# Editing a minibinder against an MPN domain-containing protein

The target was an MPN domain-containing protein, represented by this sequence: MNMVFTPAEKRAITRAKNILAEKLSTYDVAFNSPHSVNEFLMLRLADEEREHFEVLFLNSQNQLIVCERLFSGTINAASVYPREVIKRALELNAAAMILAHNHPSGNPEPSRADINITKKIKDAASLVDIDVLDHLIIGGADHVSFAQRGLI

The starting design was a four-helix minibinder of 93 residues: SLSRADQILIDTAIKIGDMQIEKGIKELDDVVDFAKKWAEEHGLIEQLPYYVILSYRVMQWREQGLSEKEIRKNLEILLKSLDEYLKELERNQ

Computed backbone of the complex, before any changes:
Amino acid sequence: MNMVFTPAEKRAITRAKNILAEKLSTYDVAFNSPHSVNEFLMLRLADEEREHFEVLFLNSQNQLIVCERLFSGTINAASVYPREVIKRALELNAAAMILAHNHPSGNPEPSRADINITKKIKDAASLVDIDVLDHLIIGGADHVSFAQRGLI
Amino acid sequence: SLSRADQILIDTAIKIGDMQIEKGIKELDDVVDFAKKWAEEHGLIEQLPYYVILSYRVMQWREQGLSEKEIRKNLEILLKSLDEYLKELERNQ
């Protein structure tokens, strides 16, 4: 059963699409709180059947430059390469990063491998003055923040 | 049943709708303005068409006295209808 939109609603949808198109062309997205970062990542990752490793690359004002899915498949030291993360961060002139991945199981608890790769990336980024602000693991409607857990 | 992303989108739209009611927002143009500001502040601008329509209908359904369960069921149908409408708009461009 489909709902029908009124003419006013159709105009509002068109107006919203135009606003979106304008904002995407300017890369003028800023995260004002950890909550908004969590919602952004949940919408991207909660339904994924595979593990994906994504990085939010941020400028010096914590505005989103781009969110990129850099690796897919089981996330561990053999599948996530710190040098590729840092290379991309430098290409984008990023000042900071937020790391993210999902657990398709729905359990967001960090594995030992998650902790180890986060430390490697943070250490590598710090050598080139790029901050790793957090690592968020999405497990369905739940998440874990490394920063809140004191793991970063 | 709903995907996890759809459930998150519905939960957020209800939150926005309730905030709009609390602030006395009533007109659809003002709904667009509020949802835009909220989405920008939270980094969720990609979902703006959804927030606008879903939150506006939440406001109407709360005014009509529908239960939370009824509102959530209607939002599921609305979300699917909006997905189809947005795809149609893209094909016409």
């Amino acid at each position: 059963m489909n709902m029908v939109f009124t003419p006013a609603e159709k105009r509002a949808i068109t107006r919203a699409k135009n606003i979106l198109a304008e904002k995407l062309s300017t890369y003028d997205v800023a995260f004002n709180s950890p909550h908004s970062v969590n919602e952004f990542l949940m919408l991207r990752l909660a339904d994924e059947e595979r593990e994906h490793f994504e990085v939010l690359f941020l400028n010096s004002q914590n505005q989103l430059i781009v969110c990129e899915r850099l690796f897919s498949g089981t996330i561990n030291a053999a599948s996530v390469y710190p040098r590729e993360v840092i290379k991309r961060a430098l290409e984008l002139n990023a000042a900071a990063m937020i790391l993210a991945h999902n657990h398709p199981s729905g359990n967001p608890e960090p594995s030992r491998a998650d902790i180890n790769i986060t430390k490697k990336i943070k250490d590598a980024a710090s050598l080139v003055d790029i901050d790793v602000l957090d690592h968020l693991i999405i497990g369905g409607a739940d998440h874990v923040s490394f920063a809140q857990r004191g793991l970063i | 049943s709903l995907s996890r992303a759809d459930q998150i989108l519905i939960d957020t739209a209800i939150k926005i709708g309730d905030m709009q009611i609390e602030k006395g927002i009533k007109e659809l143009d003002d709904v667009v303005d509020f949802a835009k500001k909220w989405a920008e502040e939270h980094g969720l601008i990609e979902q703006l068409p959804y927030y606008v329509i879903l939150s506006y209908r939440v406001m109407q359904w709360r005014e009509q006295g529908l239960s939370e369960k009824e509102i959530r069921k209607n939002l599921e149908i609305l979300l699917k209808s909006l997905d189809e409408y947005l795809k149609e708009l893209e094909r016409n461009q």

The site on the target took in the N-terminal segment from M1 to F5, a helical face from A8 to L20, a second helical face from S36 to L43, and loop residues including V29, F31, A46, D47, G140 and A141. All structures and binding effects described here were computed, and only experiments could confirm them. Each variant was made from the incumbent, the best design up to that point, and compared with it.

## 1. R4K + K15E + D29E

R4K + K15E + D29E left predicted binding about the same. The edits to binder positions 4 and 29 preserved charge, while K15E reversed a charge on helix 1. Neither the starting design nor this variant could be placed reliably on the target, so there were no contacts to compare. The starting design remained the incumbent.

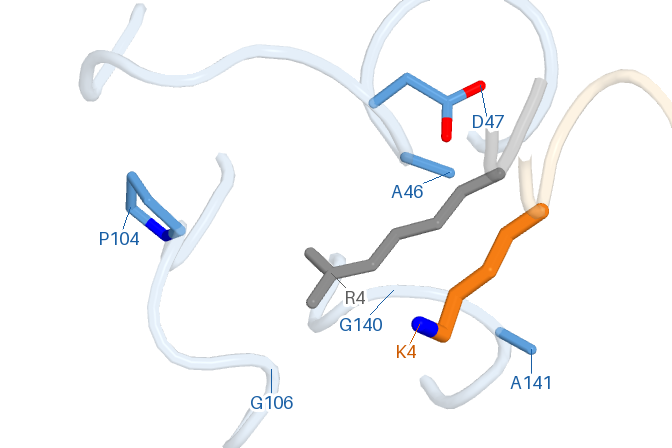
R4K near target A46, D47, G140 and A141, with the old side chain in gray, the new one in orange and target residues in blue. Throughout, dashed lines are the polar contacts of just the one model drawn; the text follows the consensus of the predictions, so the two can differ.

## 2. D33E + G43F + I53F

D33E + G43F + I53F made a poorer predicted binder. It lengthened an acidic side chain on binder helix 2 and put aromatic rings in the following loop and helix 3. The binding mode was still uncertain, leaving the decline unexplained, and the edits were dropped.

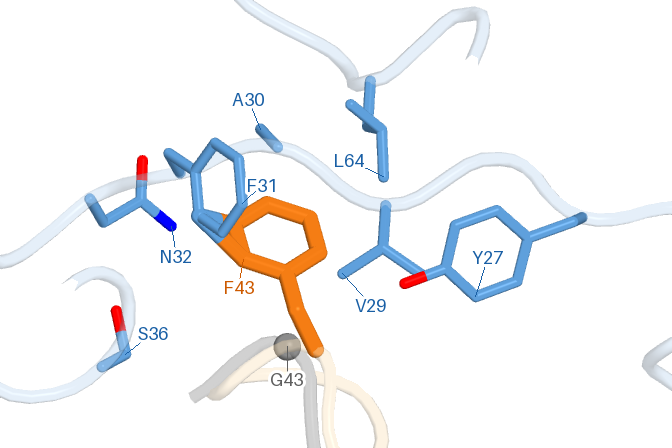
G43F near target V29, A30, F31 and S36.

## 3. L48W + R57I + I77Q

The variant L48W + R57I + I77Q was a poorer predicted binder and was set aside. Binder helix 3 gained bulk and lost a positive charge, while helix 4 gained a polar group. Without a dependable model of the complex, none of these changes could be tied to an interaction.

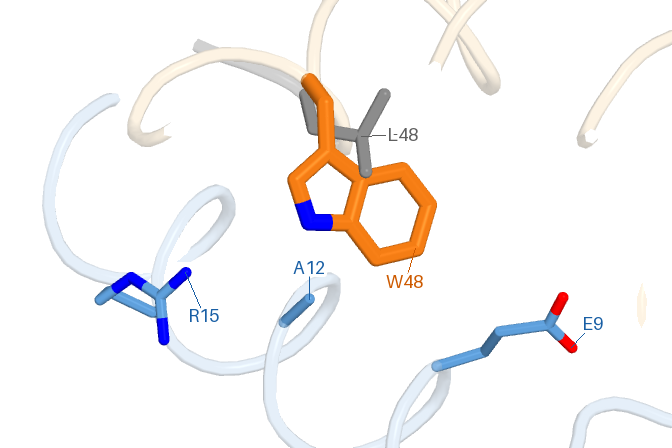
L48W near target E9, A12 and R15, with the old binder superimposed on the new pose.

## 4. T12K

T12K gave neither a better nor a poorer predicted binder. Replacing a short polar side chain on binder helix 1 with a long, positive one did not settle where the binder sat, and threonine was retained.

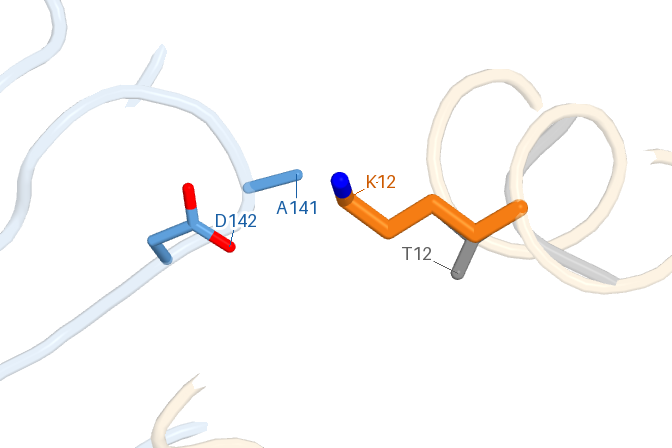
T12K near target A141 and D142, with the old binder overlaid on the new pose.

## 5. Y85W + L86Y

Y85W + L86Y produced a poorer predicted binder. Both edits enlarged side chains on binder helix 4, but the placement was too uncertain to show whether crowding was responsible. The starting design stayed in place.

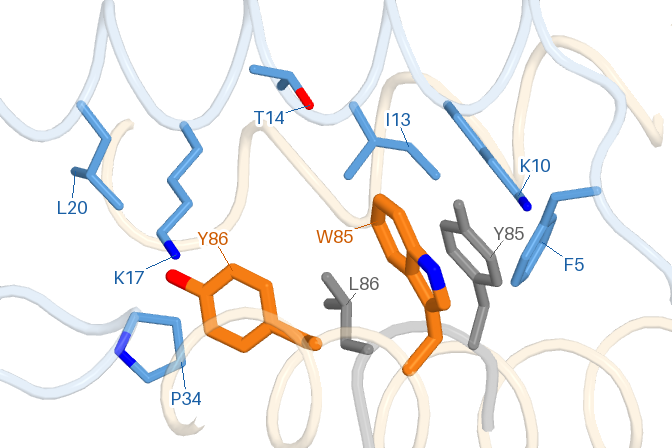
Y85W and L86Y near target F5, K10, I13 and K17.

## 6. R4F + E40R + H42R

R4F + E40R + H42R was a better predicted binder and became the incumbent. The binder now had a credible position on the target. Its F4, on helix 1, rested against target A46, D47, G140 and A141, with a backbone hydrogen bond to D47. On binder helix 2, R42 met target S36, while R40 only grazed target D28 and V29.

Alanine and glycine leave a shallow surface that a flat aromatic ring can cover, so F4 plausibly supplied an anchor that neither arginine nor the lysine of variant 1 had offered. The edits arrived together, however, and the gain belonged to the set.

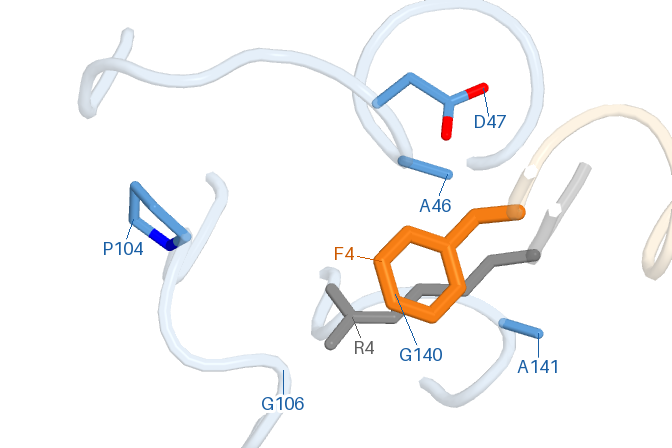
R4F beside target A46, D47, G140 and A141.

## 7. Q47Y

Q47Y gave a better predicted binder and was carried forward. In the binder loop before helix 3, glutamine and then tyrosine lay against target L43. The ring probably offered that leucine a broader nonpolar surface than the amide had. Elsewhere, binder I45 gained contact with target I19, and binder E90 lost its salt bridge to target K17, so even a single edit came with adjustments across the interface.

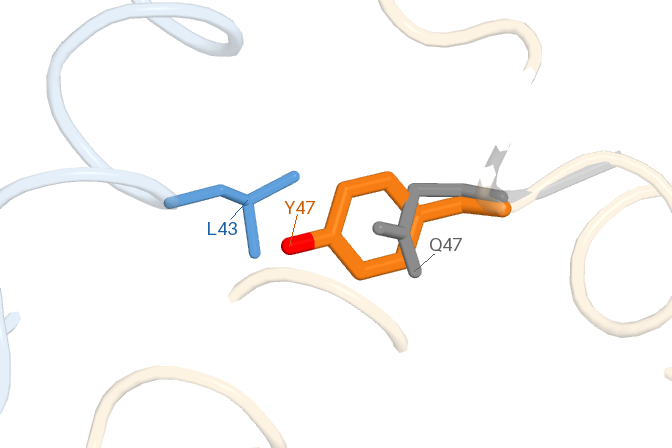
Q47Y beside target L43.

## 8. D29M + R42L + G43V

D29M + R42L + G43V was a much poorer predicted binder and was discarded. On helix 2, binder D29 had formed a salt bridge and a backbone hydrogen bond with target R15, whereas neutral methionine merely leaned on it. Binder position 42 made only glancing contact before and after. In the adjoining loop, V43 pressed against target V29, F31 and F40, where glycine had hardly reached.

Binder F4 also lost its hold on target D47, and binder I8 left target A141, although binder A5 gained contact with target L43. The new packing apparently could not compensate for the lost polar bonds and the disturbance of helix 1.

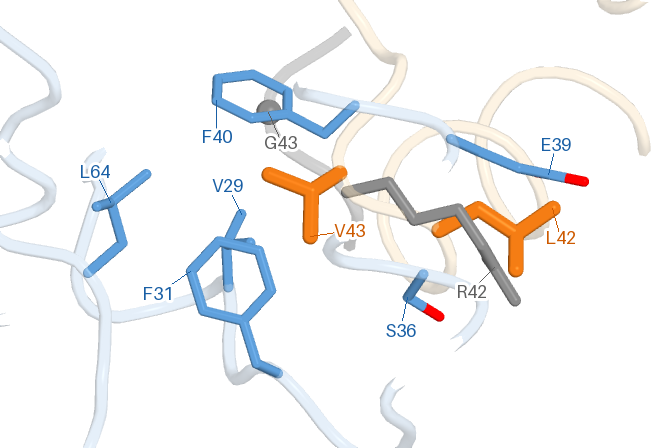
G43V and R42L near target V29, F31, S36, E39 and F40.

## 9. R57F

R57F alone made a far poorer predicted binder. From helix 3, binder R57 had donated a hydrogen bond to the backbone of target V4 and formed a salt bridge with target E9. Phenylalanine could supply neither, and the variant no longer had a well-defined binding mode. This suggested that the arginine helped fix the binder's position, and it was kept.

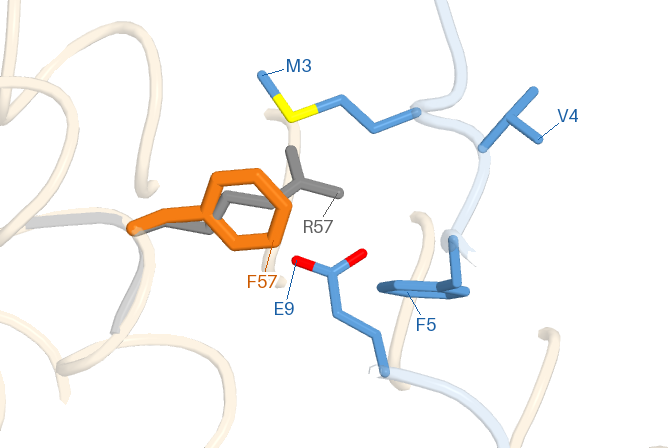
R57F near target M3, V4, F5 and E9, with the variant superimposed on the earlier design's pose.

## 10. A5S + T12I + W38Y

With A5S + T12I + W38Y, the design became a better predicted binder and the new incumbent. Binder S5 preserved alanine's backbone hydrogen bond to target D47 and added a bond through its hydroxyl. Binder I12 settled against target E39, which threonine had only brushed. On helix 2, binder Y38 hydrogen-bonded to the same glutamate, replacing the packing of tryptophan.

Binder R42 also gained a salt bridge with target E39, while binder F4 stopped packing against target D47. The likely common benefit was better pairing of the target's carboxylates, though no edit was tested alone.

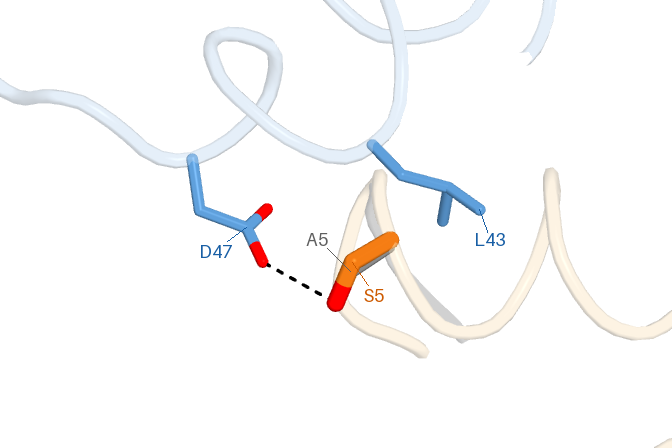
A5S beside target L43 and D47.

## 11. D6E + Y51F

D6E + Y51F yielded a better predicted binder, and both edits were kept. Binder position 6, on helix 1, had no persistent target contact with either acid. On helix 3, binder Y51 had skimmed target L43, and F51 made no lasting contact. The contacts therefore did not explain the gain.

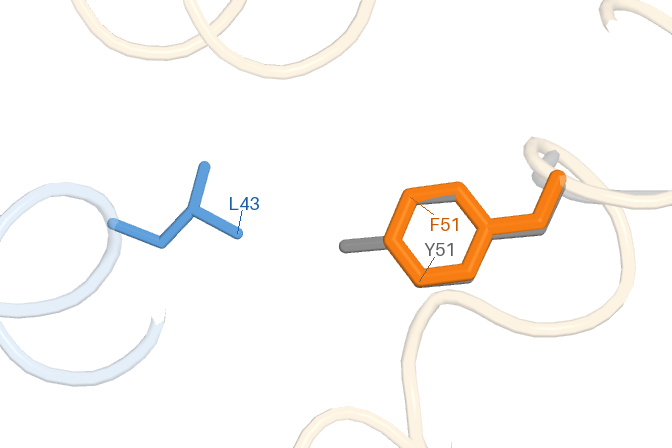
Y51F near target L43.

## 12. F4Y + V32Q + L44R

F4Y + V32Q + L44R gave a much poorer predicted binder and was rejected. Binder Y4 kept most of the phenylalanine's contacts but lost target A141. On helix 2, binder V32 had rested on target R15. Glutamine kept that contact, reached target A12 and hydrogen-bonded to both, while binder D29 lost its backbone bond to target R15.

In the loop, binder L44 had lain against target E39 and F40. Arginine instead touched target F40 and L43 and came close to the target's own R44. Repulsion between these positive charges may have contributed to the decline, which occurred despite the new hydrogen bonds and a new contact between binder I12 and target L43.

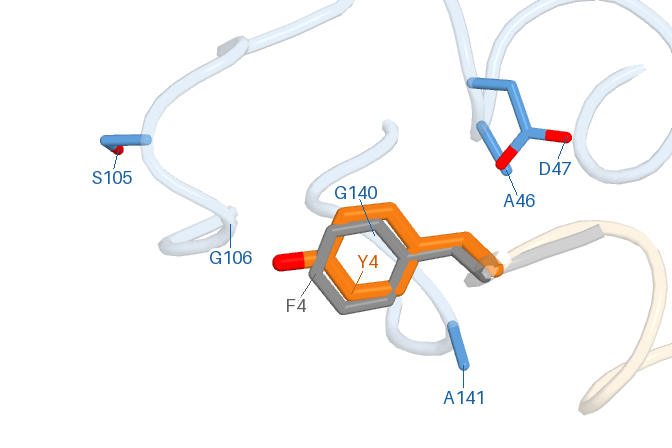
F4Y near target A46, D47, G140 and A141.

## 13. L9I + E41M + S81Q

The variant L9I + E41M + S81Q was a far poorer predicted binder. In the incumbent, binder L9 touched target L43, binder E41 scarcely reached target V29 and A30, and binder S81 sat against target M3 and hydrogen-bonded to its backbone. The variant could not be positioned reliably. Altered branching at position 9 or extra length at position 81 might have spoiled a close fit, but the effects could not be separated. The incumbent stood.

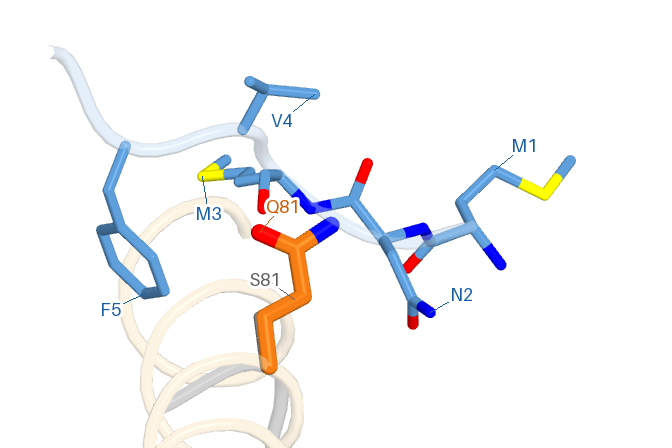
S81Q near target M1 to F5, with the variant overlaid on the earlier design's pose.

## 14. K36N + R57K + L78F

K36N + R57K + L78F was a poorer predicted binder and was not adopted. Binder position 36, on helix 2, still touched target I19, and binder position 78, on helix 4, still touched target M3 and F5. Binder K57 preserved the salt bridge to target E9 but lost the hydrogen bond to target V4, perhaps because lysine's amine bridges separate partners less easily than arginine's broad guanidinium group. Binder W61 and N74 also lost contact with target M3, offering another possible cause.

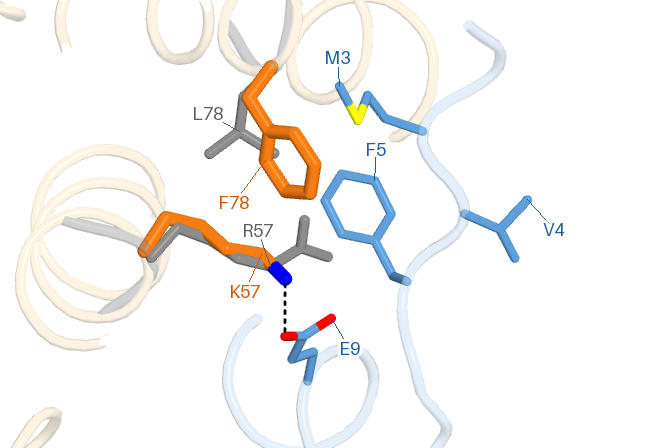
R57K and L78F near target M3, V4, F5 and E9.

## 15. I8L + Y47L + S81D

I8L + Y47L + S81D resulted in a much poorer predicted binder, leaving the incumbent unchanged. On helix 1, binder I8 had spanned target M42, L43 and A141, but leucine reached only L43. Binder position 47 still met target L43, now without a ring. Binder D81 touched target V4 and gave up serine's packing and hydrogen bond with target M3; a charged aspartate cannot donate such a bond as a hydroxyl can.

Binder L9, Y38 and R42 also lost interactions with target L43, E39 and S36, respectively, suggesting a broad loosening of the interface.

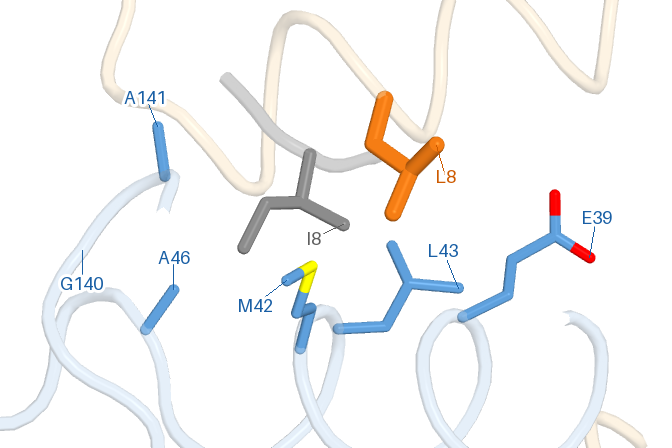
I8L near target M42, L43 and A141.

## 16. L78Y

L78Y was about as good a predicted binder as the incumbent. The binder's tyrosine maintained leucine's contact with target F5 but not with target M3. Binder W61 and N74 also left that methionine, and binder S81 lost its hydrogen bond to it. The contacts did not reveal why these losses cost so little. Leucine was retained.

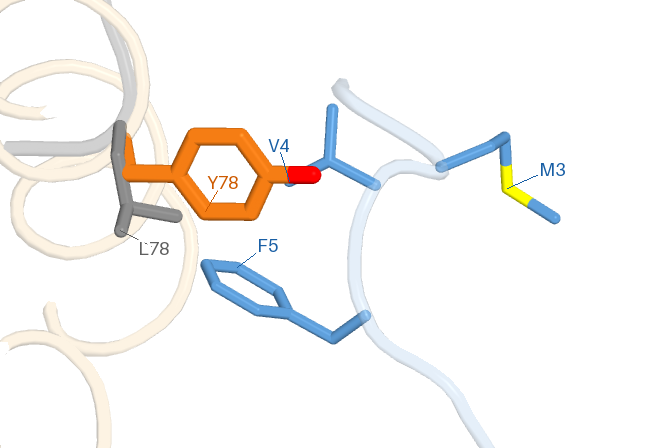
L78Y near target M3, V4 and F5.

## The final design and what the target favors

The best design was variant 11, a far better predicted binder than the start, with a confidently modelled interface. It carried R4F + A5S + D6E + T12I + W38Y + E40R + H42R + Q47Y + Y51F.

Its sequence was: SLSFSEQILIDIAIKIGDMQIEKGIKELDDVVDFAKKYARERGLIEYLPYFVILSYRVMQWREQGLSEKEIRKNLEILLKSLDEYLKELERNQ

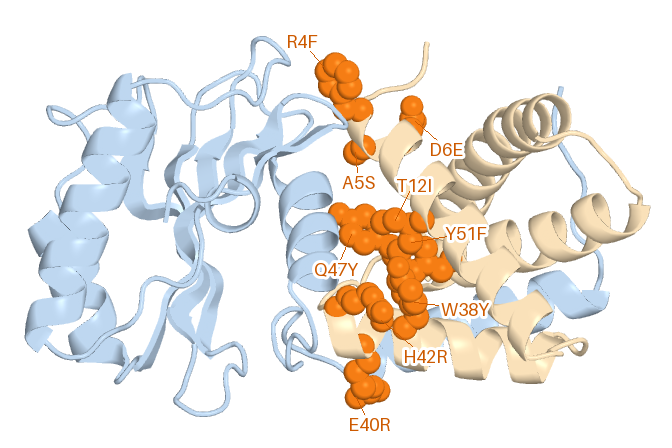
The final complex, with the target in pale blue, the binder in pale orange and side chains that differ from the start as orange spheres.

The predictions favored nonpolar cover over several target patches. Binder F4, I8, L9 and Y47 covered the region around target M42, L43, A46 and A141, and tyrosine at position 47 was the only improvement isolated by a single edit. Binder L44 met target F40, while binder I45, L48 and P49 lined target A16, I19 and L20. Binder I53, L78, L82 and Y85 gathered around target F5 and I13.

They also favored complementary partners for the target's charges: binder D29 and D33 for target R15, binder K15, Y38 and R42 for target E39, and a small hydroxyl at binder position 5 for target D47. The clearest case was arginine at binder position 57, which linked target E9 to the V4 backbone.

The predictions argued against phenylalanine at that position. Less certainly, because the edits came in groups, they argued against removing the acid at binder position 29, placing a positive charge at 44, swapping leucine and isoleucine at 8 or 9, or replacing the small serine at 81. Overall, they favored well-fitted nonpolar side chains that left the surrounding salt bridges and hydrogen bonds largely intact.